Q: What are the two sequences?

A: The target is a VRR-NUC domain-containing protein from Cytophagales, possibly just one domain of it: MKATLLLENKWNELKRQQRPTIPSHAIPRTKFSDCTANGLGKCLKTFSIVEQFQCERISTEGRVIDSRKTVQDCLGHRKVIGSIKRIPTSGMKGSADYSLTINGRSIKVEIKIGKDRQSQAQKEYQRQVEAAGGIYLIISSFQQFYDWYQQQKGVLA

The starting design is an 88-residue minibinder: QNIDSDLKEYSGDVLVVILDSNGKVVPFAYEPGKNTVTRILYLIVEEPEDYKDNEDYIIRIYSKKDKVLIIKMRKIGDEFFFEYDLDN

Folding the sequences together gives this model.
Amino acid sequence: MKATLLLENKWNELKRQQRPTIPSHAIPRTKFSDCTANGLGKCLKTFSIVEQFQCERISTEGRVIDSRKTVQDCLGHRKVIGSIKRIPTSGMKGSADYSLTINGRSIKVEIKIGKDRQSQAQKEYQRQVEAAGGIYLIISSFQQFYDWYQQQKGVLA
Amino acid sequence: QNIDSDLKEYSGDVLVVILDSNGKVVPFAYEPGKNTVTRILYLIVEEPEDYKDNEDYIIRIYSKKDKVLIIKMRKIGDEFFFEYDLDN
Repeated sequence: MKATLLLENKWNELKRQQRPTIPSHAIPRTKFSDCTANGLGKCLKTFSIVEQFQCERISTEGRVIDSRKTVQDCLGHRKVIGSIKRIPTSGMKGSADYSLTINGRSIKVEIKIGKDRQSQAQKEYQRQVEAAGGIYLIISSFQQFYDWYQQQKGVLA
Repeated sequence: QNIDSDLKEYSGDVLVVILDSNGKVVPFAYEPGKNTVTRILYLIVEEPEDYKDNEDYIIRIYSKKDKVLIIKMRKIGDEFFFEYDLDN
């Protein structure tokens, strides 16, 4: 069975287990695709929740400006309206896309779809991670990460 | 005051479903059991690539008692606009 389908089955079962009294047709099934960098990143983050390991997207740590306010409409009903704005920050030059911690080990994951290649900054980042004892992975599919993860369970445990 | 204070029912162990304008599910990763409405919205805002500009999205947050909070969402760039009722 493909790793993306295994992920779908596990994630949708987790959702059903959270709310066993809601009919299944009321909770749409989530599907996963790893054909884009964003889709593959979503697979990775979702898998971290299913498998209970730490996963953080590098460069999404930013300040938010939360401008939501409670107001009343003309009938006296209260509602919230407004916006939340992300102020993005950058990670280290050449940083990977994701940072994982699995059983105390630091793993950095770089996503490369299609003809993408490592830049020199990314190669230097990889060198620094590996010199510090971390693991650096380059993946172009969720199957690649899944296969690596299955091989590492005994070593990382 | 705390903007989530009237929404304590929708905190902790919640189920979140996000739908695009065609009713299709948008994948959304969140940790079960540790959420508030504000935390959910902040998680969404941190991944703007998942959403198209000027498209209408619906966020459904199901409580432990199977009640649902419906939040309307639209984004422009890195700014996400929300609207939802407190008196449901």

All structures and binding effects here are computational predictions, with no experimental measurement behind them.

Q: Where does the binder sit?

A: Its fourth strand pairs, backbone to backbone, with the target strand from R78 to R86. Its second helix lies against target V64, R68 and I84. Other binder segments meet the target loop from R19 to F32 and a helix bearing K42 and K45. This design is the first baseline.

Q: What happens with the binder loop changes V25→A and E47→D?

A: The variant is predicted to be severely damaging. In the baseline, V25 rests on target P28 and T30, and E47 forms salt bridges with target K42 and K45. Both side chains get shorter, but with no reliable pose the cause is unclear.

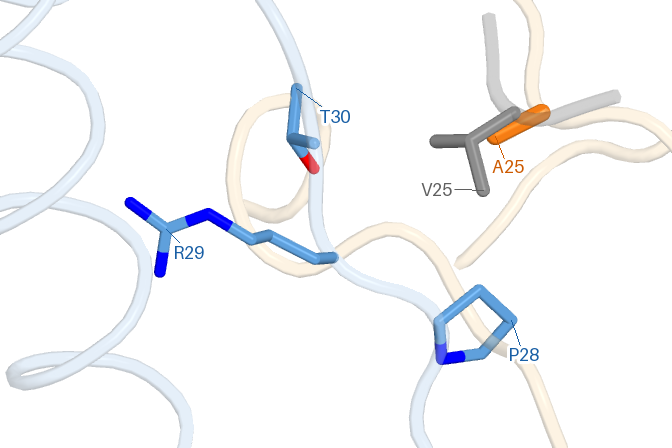
V25→A laid onto the baseline pose near target P28, R29 and T30, with the old side chain gray, the new orange and target residues blue. Here and below, any dashes link polar atoms that lie close in one sampled model; the discussion ignores those that don't recur across predictions.

Q: How about D13→L in a loop and D85→T in the fourth strand?

A: These are predicted to be tolerated, with no real gain, so the baseline stays. L13 keeps the backbone hydrogen bond to target R19, which needs no particular side chain, and adds packing against target Q18. Binder position 85 only grazes the target either way.

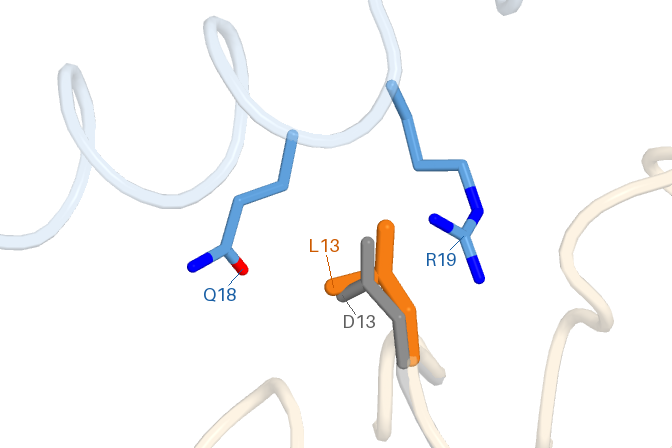
D13→L with target Q18 and R19.

Q: And the loop changes V25→A and A29→P?

A: This pair is predicted to be advantageous and becomes the baseline. A25 still touches target P28 and T30. Where A29 met only target K45, P29 lies against K42, K45 and T46. Proline's ring plausibly stiffens the loop while covering the lysines' nonpolar stems, though neither change is tested alone.

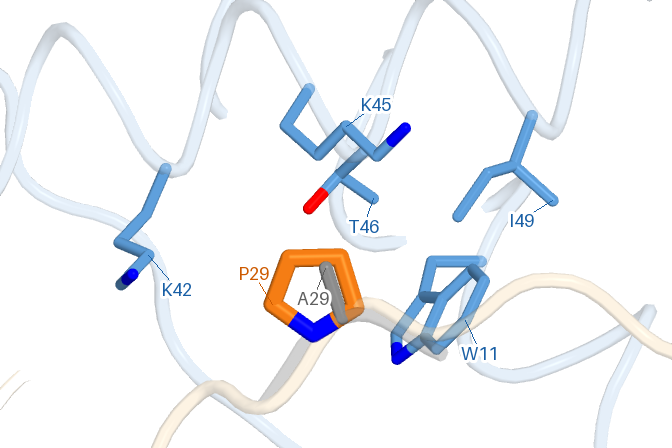
A29→P with target W11, K42, K45, T46 and I49.

Q: What of D13→E with Y42→V in the second helix?

A: The prediction is that both are tolerated, leaving the baseline as it is. E13 keeps the backbone bond to target R19 but loses a hydrogen bond to Q18. Binder Y42 packs against target V64, D66 and I84 and hydrogen-bonds to D66, while valine reaches only V64. Those extra contacts appear dispensable here.

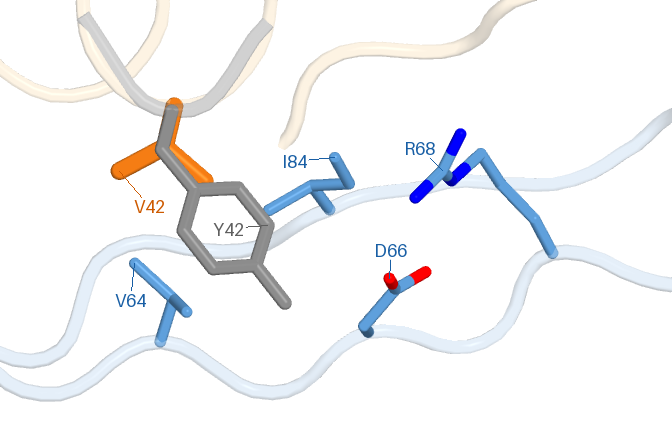
Y42→V with target V64, D66, R68 and I84.

Q: What about E47→D with Y62→W in the second strand?

A: Together they are predicted to be advantageous, and both are carried forward. D47 preserves the baseline's salt bridges to target K42 and R57 and now also packs against K42. W62 retains the backbone bond to target R19 and the contact with I22, and its larger ring adds packing on A26. Either could supply the gain.

The baseline now holds both V25→A and E47→D, the pair that fared badly on the starting design, so their effect seems to depend on the surrounding sequence.

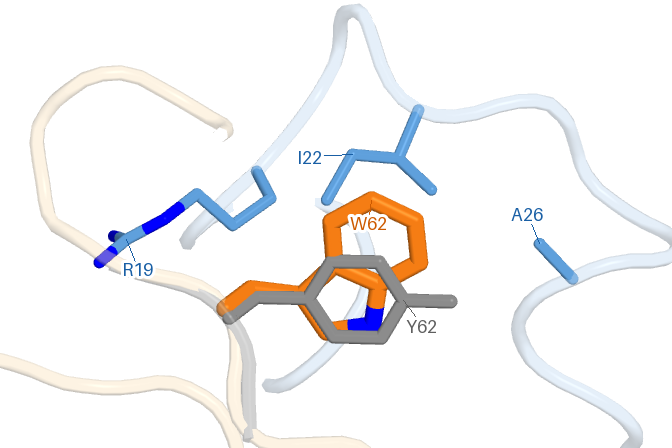
Y62→W with target R19, I22 and A26.

Q: How do the loop change E49→R and W62→L fare?

A: They are predicted to be strongly damaging. Binder residue 49 trades contact with target N38 for packing on A37 and a salt bridge to D97. L62 merely brushes target R19, losing the backbone bond and the packing on I22 and A26. Leucine may be too small for a patch that suits aromatic rings, although the charge reversal could also contribute.

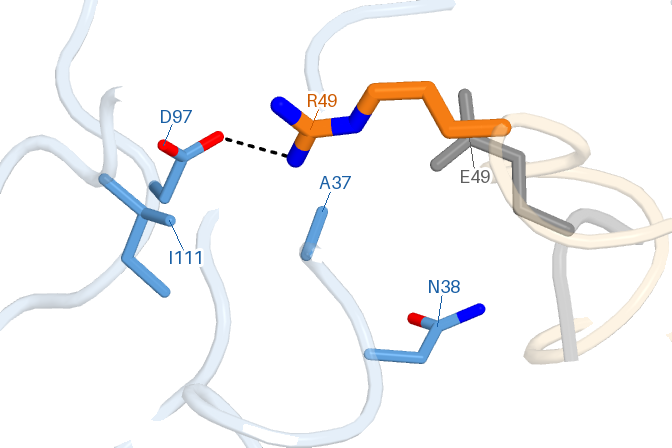
E49→R with target A37, N38, D97 and I111.

Q: And K64→N in a loop with F80→E in the fourth strand?

A: A heavily damaging effect is predicted, and no dependable pose emerges. Binder K64 hardly reaches target R19, while F80 bonds to target I84 through its backbone. These contacts do not explain the loss; perhaps the phenylalanine ring supports the binder's own fold.

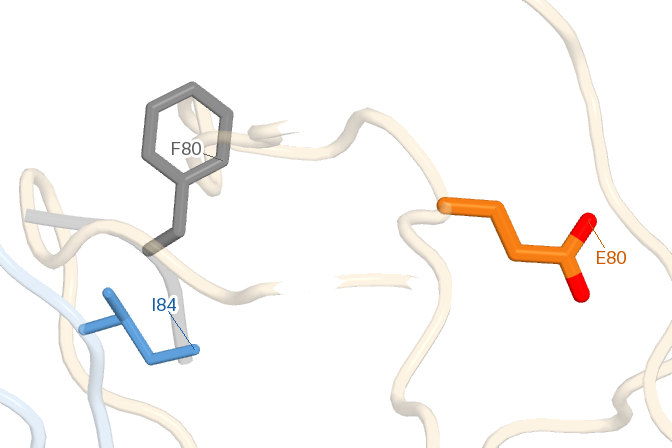
F80→E laid onto the baseline pose beside target I84.

Q: What do E79→Q and F81→A do in that strand?

A: The variant is predicted to be very damaging, with its placement uncertain. Baseline E79 hydrogen-bonds to target S83 and lies against S83 and K85, and F81 also covers S83. Removing a negative charge beside a lysine, along with a broad ring, may weaken the strand pairing.

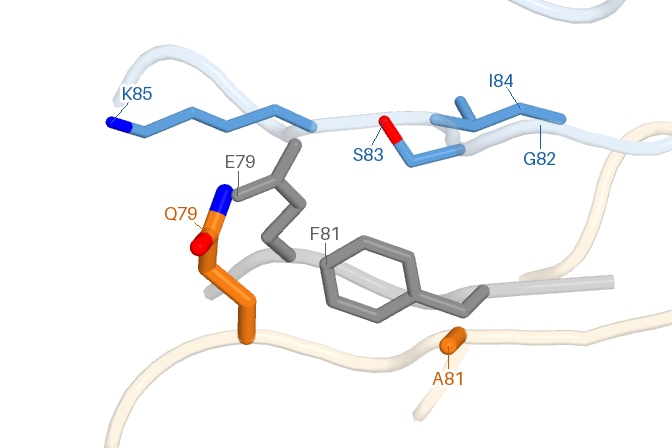
E79→Q and F81→A laid onto the baseline pose near target G82, S83, I84 and K85.

Q: What about D13→L with F80→Q?

A: This combination is predicted to be severely damaging. Q80 keeps the backbone pairing with target I84, but L13 loses the bonds to target Q18 and R19, and binder V14 and L15 also let go of Q18. Since D13→L appears in an earlier tolerated variant, suspicion leans toward F80→Q.

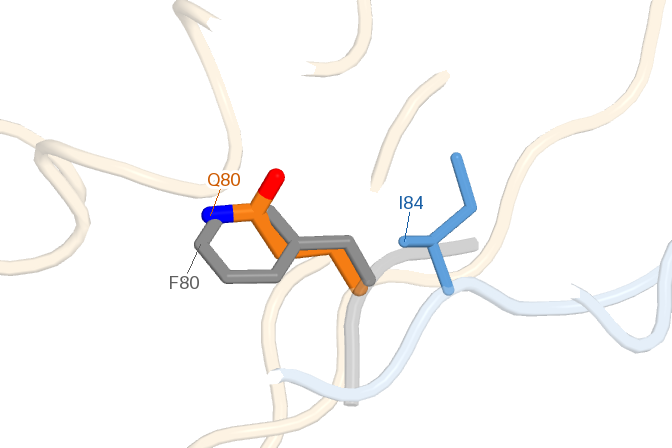
F80→Q with target I84.

Q: And E83→P with Y84→R, further along the strand?

A: The predicted effect is strongly damaging. P83 gives up a salt bridge to target K79 and packing on I81. R84 makes no lasting contact, whereas tyrosine hydrogen-bonds to target R68 and both packs and pairs with V80. Proline tends to disrupt strands, and arginine may be repelled by this positively charged surface.

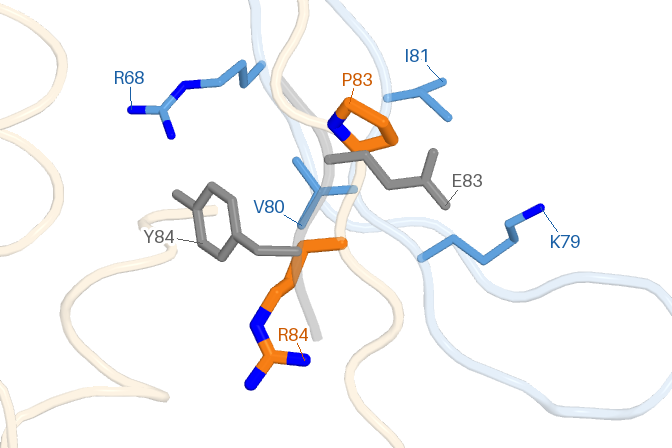
E83→P and Y84→R with target R68, K79, V80 and I81.

Q: How do the loop changes A25→S and L86→I turn out?

A: Though chemically modest, they are predicted to be very damaging. S25 loses hold of target P28 and T30. I86 keeps the backbone pairing with target R78 and packing on R78 and V80, but loses T70 and K79. A polar hydroxyl at one spot and altered branching at the other may each spoil a close fit.

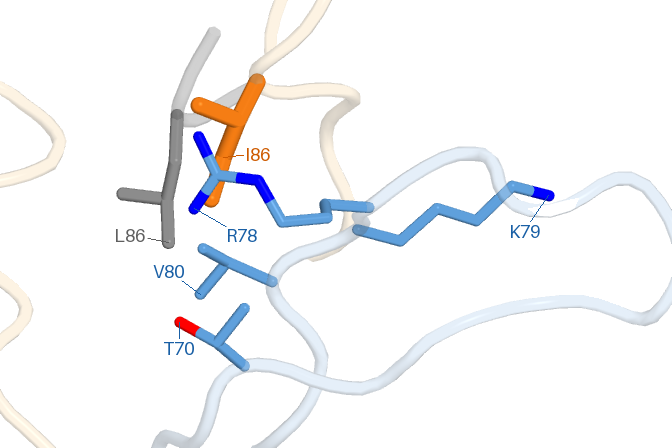
L86→I with target T70, R78, K79 and V80.

Q: What about F80→Y with E83→K?

A: Predictions mark this pair as heavily damaging, without a trustworthy pose. Lysine replaces the binder's salt-bridge partner for target K79 with a like charge, a plausible penalty. Tyrosine adds only a hydroxyl at the position paired with target I84, and its share is unknown.

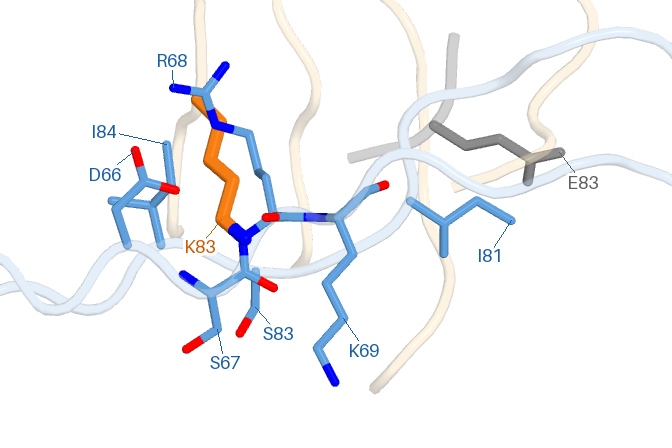
E83→K laid onto the baseline pose near target R68, K69, I81 and S83.

Q: And P29→N with D66→S in the binder's third strand?

A: These are predicted to be severely damaging, and the complex cannot be modelled with confidence. The proline that covers target K42, K45 and T46 is gone. So is an aspartate that forms a salt bridge with target R19, hydrogen-bonds to T21 and touches I22. Either loss could matter.

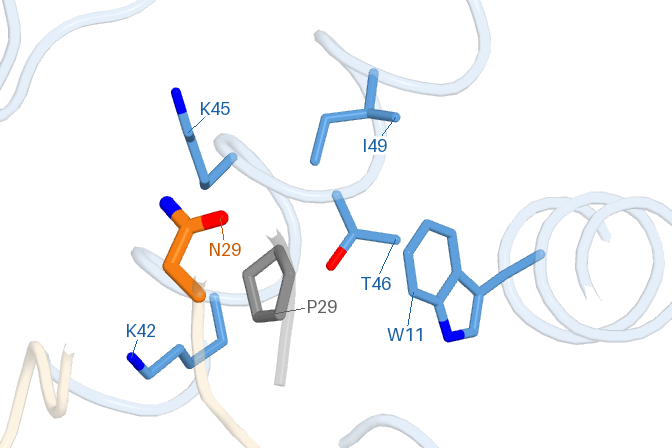
P29→N laid onto the baseline pose near target W11, K42, K45, T46 and I49.

Q: What follows from D50→L in a loop and F82→Y in the fourth strand?

A: A strongly damaging result is predicted. L50 touches target K42 but cannot reproduce aspartate's salt bridge to it or the hydrogen bond to N38. Y82 keeps the backbone pairing with target G82 and the packing on I84. The lost polar bonds are the visible explanation, though the added hydroxyl may also cost something.

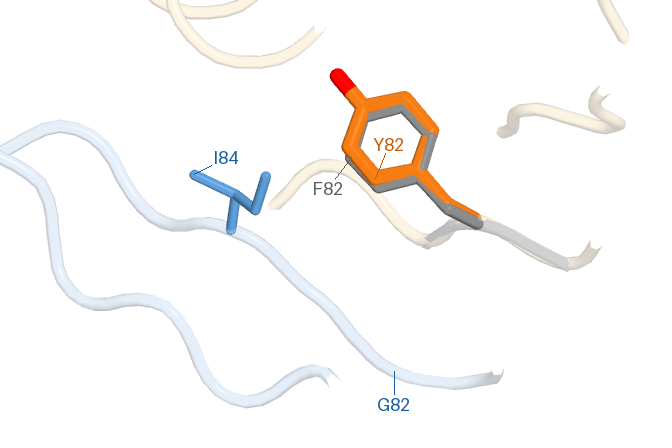
F82→Y with target G82 and I84.

Q: How about the loop changes G23→A and D47→N?

A: The pair is predicted to be very damaging and yields no convincing pose. Asparagine lacks the charge behind D47's salt bridges to target K42 and R57. Binder G23 only skims target P28, but glycine may allow a backbone turn that alanine resists.

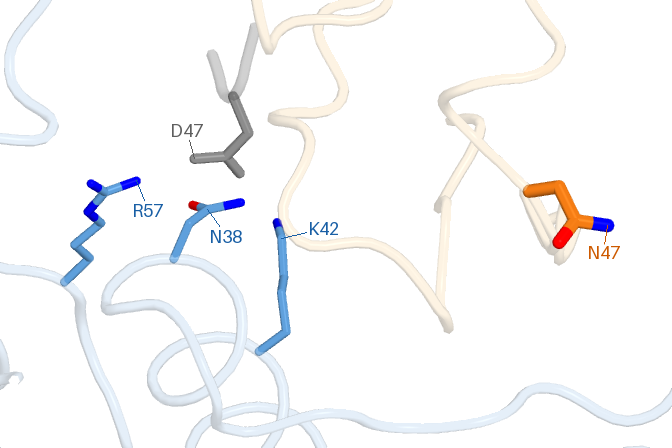
D47→N laid onto the baseline pose near target N38, K42 and R57.

Q: Which design comes out best overall?

A: The one carrying V25→A, A29→P, E47→D and Y62→W. It is predicted to be greatly advantageous relative to the start, with a confidently modelled interface: QNIDSDLKEYSGDVLVVILDSNGKAVPFPYEPGKNTVTRILYLIVEDPEDYKDNEDYIIRIWSKKDKVLIIKMRKIGDEFFFEYDLDN

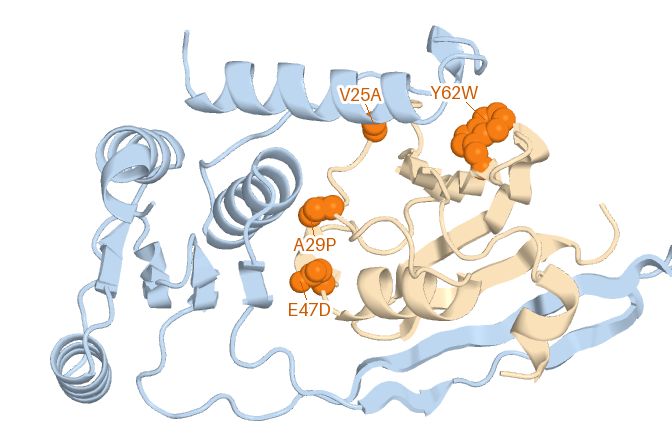
The whole final complex, with the target pale blue, the binder pale orange and side chains that differ from the start as orange spheres.

Q: What does this target want from a binder?

A: Because changes come in pairs, individual preferences are inferences. The predictions favor an intact strand along target R78 to R86, with aromatic binder residues F80, F81, F82 and Y84, followed by L86. They favor acidic side chains facing the target's positive charges: binder D47 and D50 at K42, D66 at R19, E79 near K85 and E83 at K79.

Close nonpolar packing is also favored, with binder A25 on target P28 and T30, P29 against the K42 helix, and W62 over I22 and A26. Binder positions 13, 42 and 85 appear more forgiving.

The predictions argue against neutralizing or reversing those acidic residues, putting proline in the pairing strand, shrinking W62 to leucine, or making F80 more polar.